# An antibody Fv against bleomycin resistance protein

The starting design is an antibody Fv directed at a bacterial bleomycin resistance protein. Every binding effect described here, like every structure, is predicted by computation and has not been measured.

Target sequence: MKFHKLTPNLLVGDITASIDFYCNVLGFQQMMTVPETPPFDWAMLQHGEVMVMLQSRQSLGDELPELQALPGGGALLLYINVDDVDGLYAAVKDKMPVRKGLEETFYGMREFSVTDPDGFLLTFAQETRQT

Starting design: VH: QVQLLESGGKLVKPGGSLRLSCAASGFTVGYFPMIWIRQAPGKGLEWISYIGPGVGLTIYADSLMGRFTISRDNAKNSLYLQMNSLRTEDTAVYYCARRLLFLQGLLGGEDNSDHWGQGTLVTVSS VL: DIVMTQSPLSLPVTPGEPASISCRSSQSVGSSGSSNRLEWYLQKPGQSPQLLIYLASYRASGVPDRFSGSGSGTDFTLKISRVEAEDAGVYYCMQSRGGRYTFGGGTKVEIK

Computed backbone of the complex, before any changes:
């Protein structure tokens, strides 16, 4: 058996603000929403091979009432490999505060981090290459 | 393939008790929200109870509070409905069903539907 | 509890003609305007109910595109663009908001 794809479904407070952040700051494309016109319950966003989904608290709680009171954000960090971390950093740094600026790590990655509107931490990383 | 099979329906006197079973195959019962629904002869559908995935939050129709208990046995992959203090108006075909999840419906799988069992008849009369 | 009222109670239809079934809720099913947790079911004679429409307007697997759902808030409609003989049975709407479920009283569709 082989896993093929992982797509997080993030619990968000203001789905319109989250769509704006992921699309207009991070360059994701909006692929699908429910309903098709605002206000939205859910959205699917894509950047290259990376996909994320966003779901409102009301929509998730209406289906699974045991999840209604769960906190969003905070407990999940997303580590995302990218082709050009310097280019992405340059595009992002003037649009919002970065949480951790661009640096090289002891485990061989060049990376920076931002926080989304709900407190989810996103780290964008590229392998450092020698020769 | 997903299958649900209800059993345990029979004739019971008013005031009696009965436990219905719903045997699940093709999926793990504890991973999905499950419900019981009943249909009195010649009448419409009536929701009875809900049990959520995981630790199993339970919710009941207000008219049935205190008389019926939904439960789950993960080892037997089965859902149960314990019915106490039965009344003649509890006479019905009882169905168990697995709910369609929001993402299941949107992500384009061939199994974008809920699943119902065939039902089991409970008759409450003297 | 939210009360779901269907109309008509009985609907005789000639094959090939359209049909329309109304469902009204006593309270908004999609309050704040976005989550219309409303489903449509068909129960054919001698069978368990089968899901036709979820989230007011999305078709379940295997449901022909002649079935469509619309509406929001308190007023919902199921339409069949061209009724076929296999569409006979009792149609139910159901609200599913918050894990508490309420069915409408049913609409019997008969093929003339």
């Amino acid at each position: 058996m082989k896993f093929h794809k992982l797509t997080p479904n993030l619990l968000v407070g203001d789905i319109t603000a989250s769509i704006d952040f992921y699309c207009n700051v991070l360059g994701f494309q909006q692929m699908m929403t429910v309903p098709e016109t605002p206000p939205f319950d859910w959205a699917m966003l894509q950047h290259g091979e990376v996909m994320v989904m966003l779901q409102s608290r009301q929509s998730l709680g209406d289906e699974l009432p045991e999840l209604q009171a769960l906190p969003g954000g905070g407990a999940l960090l997303l580590y995302i490999n990218v082709d050009d971390v310097d280019g992405l950093y340059a595009a992002v740094k003037d649009k919002m505060p970065v949480r951790k600026g661009l640096e090289e790590t002891f485990y061989g990655m060049r990376e920076f981090s931002v926080t989304d509107p709900d407190g989810f931490l996103l780290t964008f990383a590229q392998e450092t290459r020698q020769t | 393939q997903v299958q649900l099979l209800e059993s345990g329906g029979k004739l019971v006197k008013p005031g009696g008790s009965l436990r219905l079973s719903c045997a699940a195959s093709g999926f793990t019962v504890g991973y999905f929200p499950m419900i019981w629904i009943r249909q009195a002869p010649g009448k419409g559908l009536e929701w009875i109870s809900y049990i959520g995935p995981g630790v199993g939050l339970t919710i009941y129709a207000d008219s049935l509070m205190g008389r019926f208990t939904i439960s789950r046995d993960n080892a037997k992959n089965s859902l149960y409905l314990q019915m106490n203090s039965l009344r003649t108006e509890d006479t019905a075909v009882y169905y168990c069903a697995r709910r369609l999840l929001f993402l299941q419906g949107l992500l384009g799988g061939e199994d974008n539907s809920d699943h119902w069992g065939q039902g089991t008849l409970v008759t409450v009369s003297s | 509890d939210i009360v779901m009222t269907q109309s008509p109670l009985s609907l005789p239809v000639t094959p090939g003609e359209p049909a329309s079934i109304s469902c009204r809720s006593s309270q908004s099913v999609g309050s704040s305007g976005s989550s219309n947790r409303l489903e449509w079911y068909l129960q054919k004679p001698g069978q368990s109910p089968q899901l036709l429409i979820y989230l007011a307007s999305y078709r379940a697997s295997g449901v022909p595109d002649r079935f469509s759902g619309s509406g929001s808030g308190t007023d919902f409609t199921l339409k069949i663009s061209r009724v076929e003989a296999e569409d006979a049975g009792v149609y139910y709407c159901m609200q599913s908001r918050g894990g508490r479920y309420t069915f409408g009283g049913g609409t019997k569709v008969e093929i003339k």

Numbering is sequential along each chain, and binder residues are marked VH or VL. CDR-H3 lays VH Phe102, Leu103, Leu106 and Leu107 over a hydrophobic strand surface that includes target Val34, Trp42 and Met53. CDR-H2 meets the target loop from Leu64 to Glu66, where VH Tyr50 hydrogen-bonds to the glutamate. The light chain's contacts are more polar: VL Ser35, Arg37, Arg97 and Gly98 gather around target Asp41, Ser59, Asp62 and Glu63, while VL Tyr58 rests on target Val34. Each design is made from, and compared with, the best one so far, called the parent.

1. VH Phe102→Asn is predicted to be deleterious. In the parent, the ring lies against target Val34, Trp42 and Gln55, and the residue's backbone hydrogen-bonds to target Glu63. With asparagine, the Fv cannot be placed reliably. A small polar amide is probably a poor substitute for an aromatic ring on this largely nonpolar surface. Phenylalanine stays.

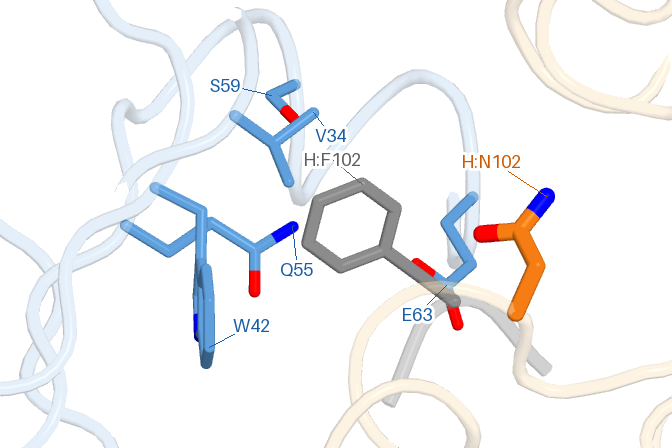
VH Phe102→Asn with target Val34, Trp42, Gln55 and Glu63, showing the old side chain in gray, the new one in orange and target residues in blue. These views use one predicted model apiece and draw its polar contacts as dashes; the text follows the consensus of the predictions, so the two can differ.

2. With VH Gly56→Asp + VL Gly33→Ser + VL Gly98→Lys, the modelled interface improves. VL Gly33 only grazes target Pro39, whereas the serine contacts target Gln58 and makes a backbone hydrogen bond to target Ser56. VL Lys98 keeps the backbone bond to target Asp62 and also rests against that residue, whose charge it may complement. VH position 56 has no persistent contact before or after. Elsewhere, the heavy chain gains contact with target Leu64 and Glu66, while VH Leu103 leaves target Met53. No single replacement can be credited, and all three are carried forward.

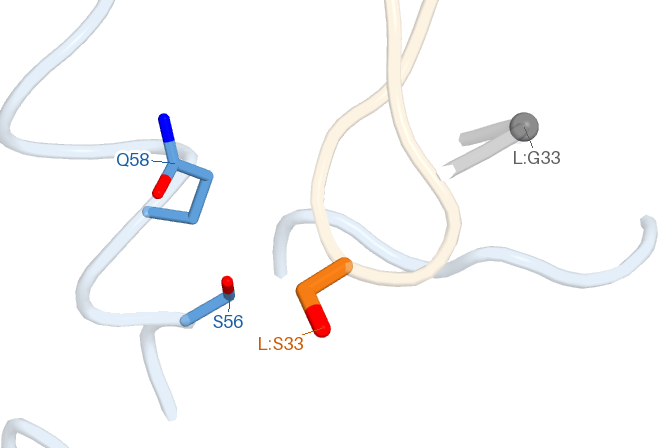
VL Gly33→Ser with target Ser56 and Gln58, the old binder superimposed on the new pose.

3. VL Tyr58→Ile is predicted to be neutral. Tyrosine covers target Val34 and Pro35, while isoleucine scarcely reaches the valine. Meanwhile VH Leu107 gains contact with target Met53, and VL Ser31 hydrogen-bonds to target Gln58. Either these gains offset the loss or the ring contributes little here. The parent keeps its tyrosine.

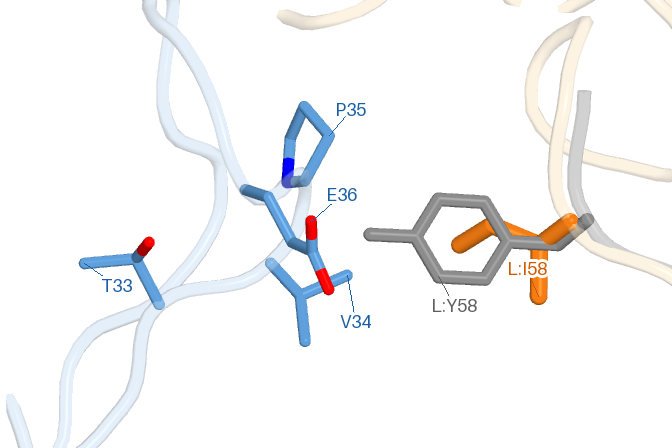
VL Tyr58→Ile beside target Thr33, Val34, Pro35 and Glu36.

4. VH Pro53→Gly + VH Leu101→Pro is predicted to stabilize the complex. VH Pro53 leans on target Leu64 and Glu66; glycine instead makes a backbone hydrogen bond to the glutamate, plausibly because it has the amide hydrogen that proline lacks. VH Pro101 retains the leucine's contact with target Leu64, adds target Glu63 and may stiffen CDR-H3. VH Phe102 loses a contact with target Asp41. Both replacements enter the parent, with their separate contributions unknown.

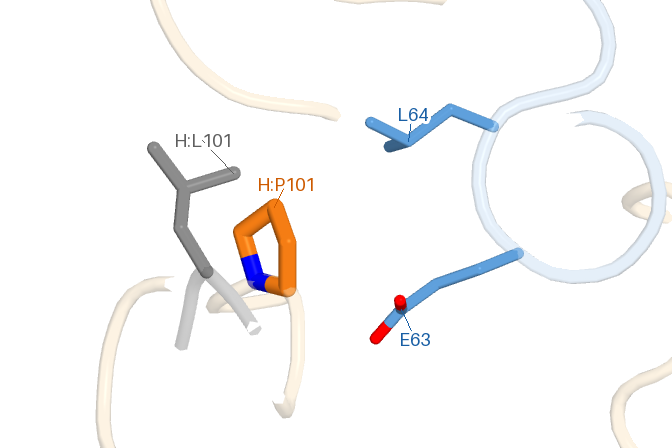
VH Leu101→Pro beside target Glu63 and Leu64.

5. The design with VH Leu57→Phe + VL Ser34→Ile is predicted to bind more tightly. VH Phe57 meets target Pro65 and Glu66 as leucine does, but offers an aromatic face, often a good partner for proline. VL Ile34 stays against target Gln58 and trades the serine's hydrogen bond to target Asp62 for packing. Nearby, VL Arg37 gains a salt bridge to that aspartate and a hydrogen bond to target Ser59, which may help outweigh the lost bond between VL Ser33 and target Ser56. The pair is retained.

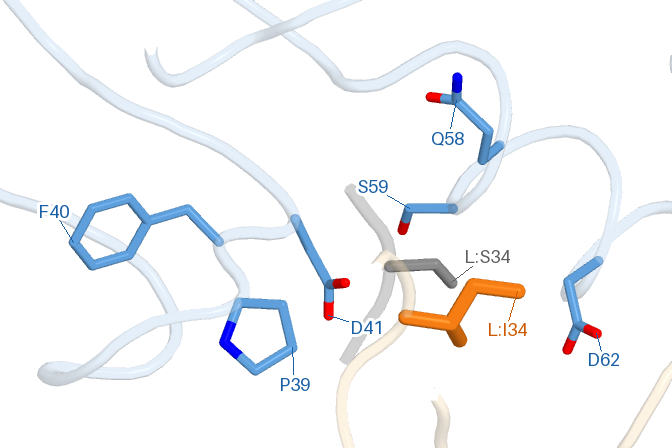
VL Ser34→Ile with target Pro39, Asp41, Gln58, Ser59 and Asp62.

6. After VL Ser33→Arg, the modelled interaction gets much weaker. Serine sits against target Gln58, but arginine merely brushes target Pro39. Its neighbours suffer too: VL Ile34 loses contact with target Asp62, and VL Ser35 with target Pro35. Although some contacts appear elsewhere, the long, charged side chain seems to disturb the seating of CDR-L1. The parent is unchanged.

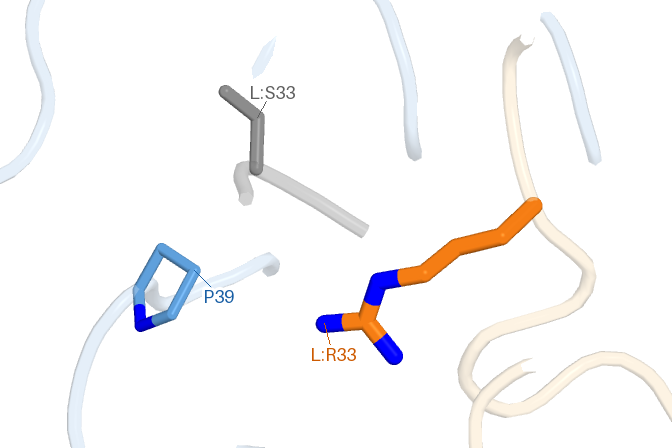
VL Ser33→Arg near target Pro39, the old binder superimposed on the new pose.

7. VH Ile59→Asp + VL Ser31→Gly is predicted to be strongly deleterious. The original residues only skim target Pro65 and Pro39, respectively, and their replacements make no lasting contact, so direct losses explain little. Indirectly, VL Arg37 loses its salt bridge to target Asp62, and VL Ser33 and Ser35 lose packing. Glycine may loosen CDR-L1, or aspartate may be repelled by the acidic site. Neither replacement is kept.

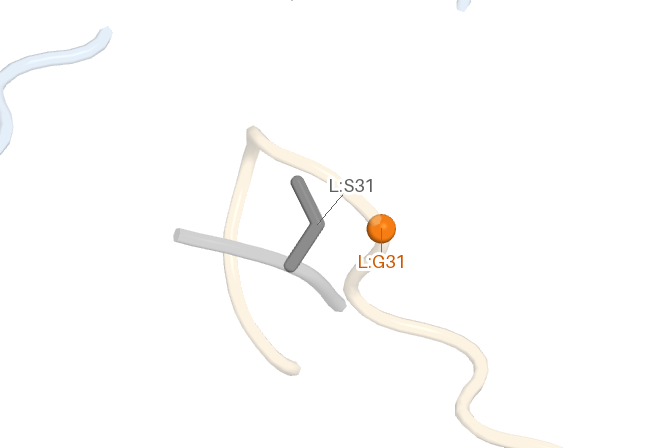
VL Ser31→Gly, the old binder superimposed on the new pose, with no target residue close enough to draw.

8. VH Leu107→Arg + VL Ser35→Phe is predicted to destabilize the complex severely. In the parent, VH Leu107 lies on target Trp42 and Met53, while VL Ser35 touches target Pro35 and hydrogen-bonds to target Asp41. The new design has no dependable pose. It puts a charge at a hydrophobic contact and a bulky ring in place of a hydrogen-bonding hydroxyl, and either could be responsible. Both are dropped.

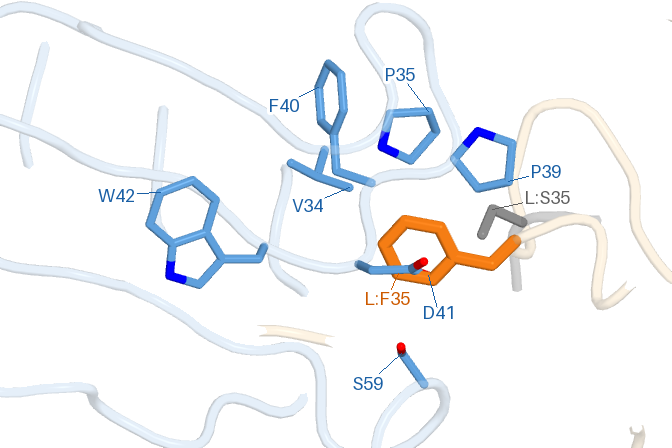
VL Ser35→Phe overlaid on the parent's pose, with target Pro35, Pro39, Asp41 and Trp42.

9. With VH Phe57→Met + VH Leu103→Phe, the Fv is predicted to bind more weakly. VH Met57 still meets target Pro65 and Glu66, and VH Phe103 extends the leucine's contact with target Trp42 to target Asn9 and Met53. The contacts therefore do not explain the result, and touching more residues need not mean fitting them better. The parent stands.

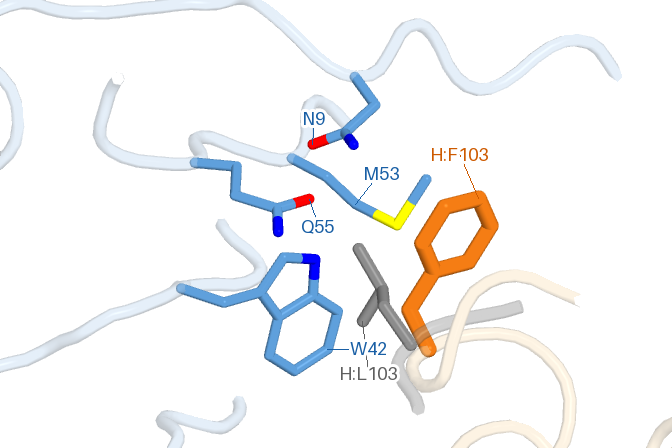
VH Leu103→Phe among target Asn9, Trp42, Met53 and Gln55.

10. With VH Tyr50→Ala + VH Phe57→Ala + VL Ser35→Lys, the modelled interface deteriorates sharply. The parent's rings cover target Pro65 and Glu66, with the tyrosine hydrogen-bonding to the latter, and VL Ser35 bonds to target Asp41. No trustworthy pose emerges after the change. The alanines probably leave the target loop uncovered, and lysine may be too long for the serine's place despite its complementary charge. None is carried forward.

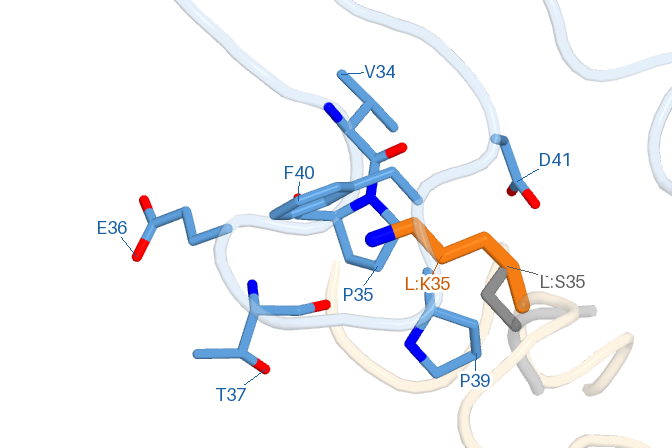
VL Ser35→Lys overlaid on the parent's pose, with target Pro35, Glu36, Pro39 and Asp41.

11. VL Ser32→Asn + VL Ser33→Ile + VL Ser35→Asn makes the modelled interaction far weaker. In the parent, VL Ser32 lightly touches target Pro39, VL Ser33 meets target Gln58, and VL Ser35 engages target Pro35 and Asp41. The new design's placement is too uncertain to assign contacts. All three side chains grow, so crowding of CDR-L1 is a reasonable inference, consistent with designs 6, 8 and 10. The serines remain.

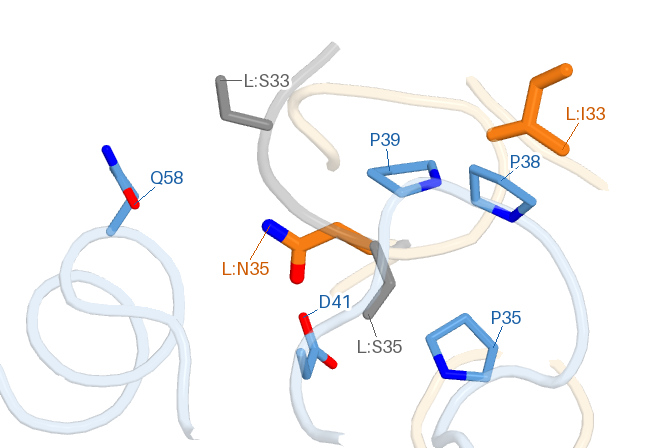
VL Ser33→Ile + VL Ser35→Asn overlaid on the parent's pose, with target Pro35, Pro39, Asp41 and Gln58.

12. VL Arg37→Phe + VL Tyr58→Ile is predicted to be highly deleterious. The arginine forms salt bridges with target Asp41 and Asp62 and hydrogen-bonds to both the backbone and side chain of target Ser59. Phenylalanine can only rest against target Asp62 and Glu63. VL Ile58 loses the tyrosine's contacts with target Val34, Pro35 and Glu36. Because that replacement alone is predicted to be neutral in design 3, albeit in an earlier parent, loss of the arginine's polar network is the likelier cause. The parent is retained.

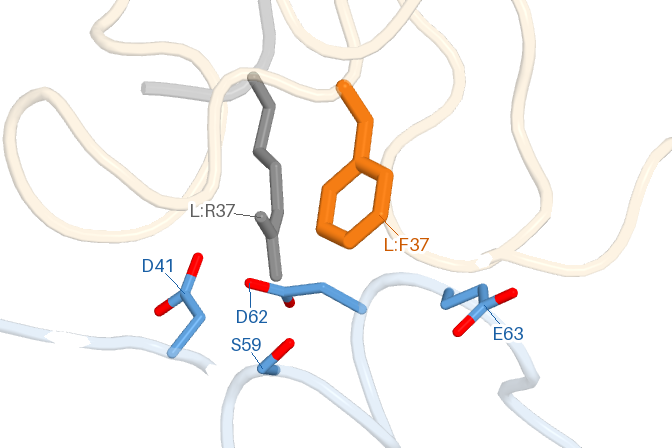
VL Arg37→Phe facing target Asp41, Ser59, Asp62 and Glu63.

13. VH Gly105→Arg is predicted to be beneficial. Neither residue makes a sustained contact with the target, and VH Leu107 loses its contact with target Met53, so the contacts offer no explanation. Long-range attraction to the acidic site or a less flexible CDR-H3 might contribute. This design becomes the parent.

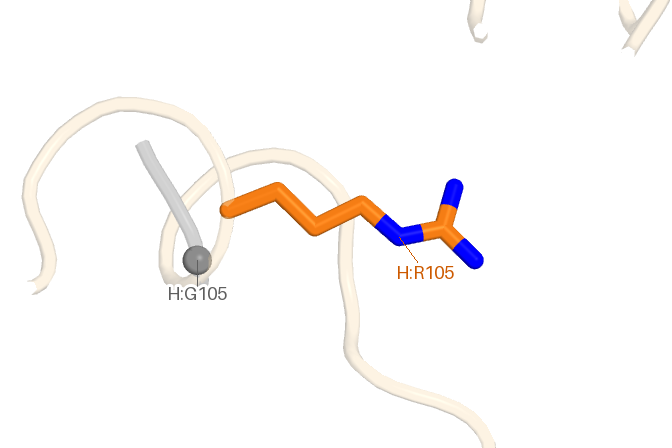
VH Gly105→Arg, with no target residue near enough to be shown.

14. The design with VH Gly53→Asn + VH Phe102→Tyr + VL Tyr58→Val is predicted to bind much more weakly. VH Asn53 preserves the backbone bond to target Glu66. VH Tyr102 keeps the one to target Glu63 and adds a hydrogen bond to target Gln55, but gives up the phenylalanine's packing against target Val34 and Trp42. VL Val58 also loses contact with target Val34. As in design 1, added polarity at VH position 102 may be costly, although its effect is not isolated here. All three are discarded.

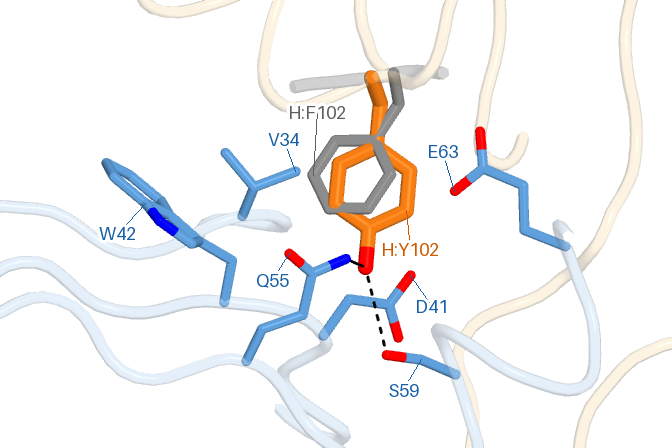
VH Phe102→Tyr with target Val34, Asp41, Trp42, Gln55 and Glu63.

15. VH Gly52→Val + VL Arg37→Phe + VL Leu55→Glu is predicted to destabilize the complex greatly. In the parent, VH Gly52 just reaches target Glu66, VL Leu55 grazes target Val34 and Asp41, and VL Arg37 links target Asp41, Ser59 and Asp62. The altered Fv has no reliable pose. Losing the arginine probably matters, as in design 12, and a new carboxylate near target Asp41 or added bulk in CDR-H2 may compound the loss. The parent is kept.

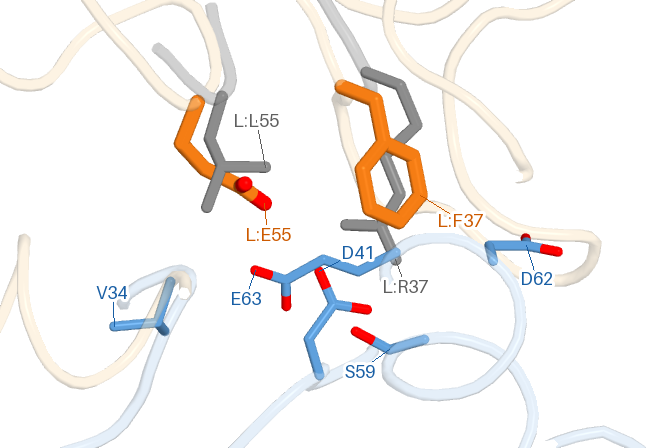
VL Arg37→Phe + VL Leu55→Glu with target Val34, Asp41, Ser59, Asp62 and Glu63.

## The final design

Design 13 is the best overall. It is predicted to bind far more tightly than the starting design, and its interface is modelled with confidence. It carries VH Pro53→Gly + VH Gly56→Asp + VH Leu57→Phe + VH Leu101→Pro + VH Gly105→Arg + VL Gly33→Ser + VL Ser34→Ile + VL Gly98→Lys.

Final sequence: VH: QVQLLESGGKLVKPGGSLRLSCAASGFTVGYFPMIWIRQAPGKGLEWISYIGGGVDFTIYADSLMGRFTISRDNAKNSLYLQMNSLRTEDTAVYYCARRLPFLQRLLGGEDNSDHWGQGTLVTVSS VL: DIVMTQSPLSLPVTPGEPASISCRSSQSVGSSSISNRLEWYLQKPGQSPQLLIYLASYRASGVPDRFSGSGSGTDFTLKISRVEAEDAGVYYCMQSRKGRYTFGGGTKVEIK

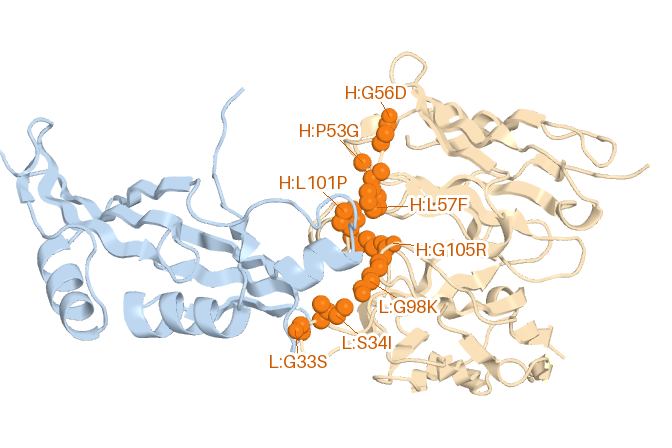
The whole final complex, with the target in pale blue, the binder in pale orange and side chains that differ from the start as orange spheres.

## What this target wants from a binder

Over target Val34 and Trp42, the predictions favor a nonpolar cover: phenylalanine at VH 102, supported by leucines at VH 103, 106 and 107. Along the target loop from Leu64 to Glu66, they favor aromatic rings at VH 50 and 57, a backbone able to hydrogen-bond at VH 53, and proline at VH 101, although the evidence for these comes from combined replacements.

At target Asp41 and Asp62, the predictions favor arginine at VL 37, with basic residues nearby at VL 97 and 98. The best modelled interfaces have small polar serines at VL 33 and 35, flanking isoleucine at VL 34.

The changes to avoid, on these predictions, are polar side chains at the hydrophobic contacts of CDR-H3, larger side chains at VL 33 or 35, removal of VL Arg37 or the CDR-H2 rings, and possibly new acidic residues at VH 59 or VL 55. Positive charge helps only in the right place: despite the acidic site, arginine is predicted to be beneficial at VH 105 and strongly deleterious at VL 33.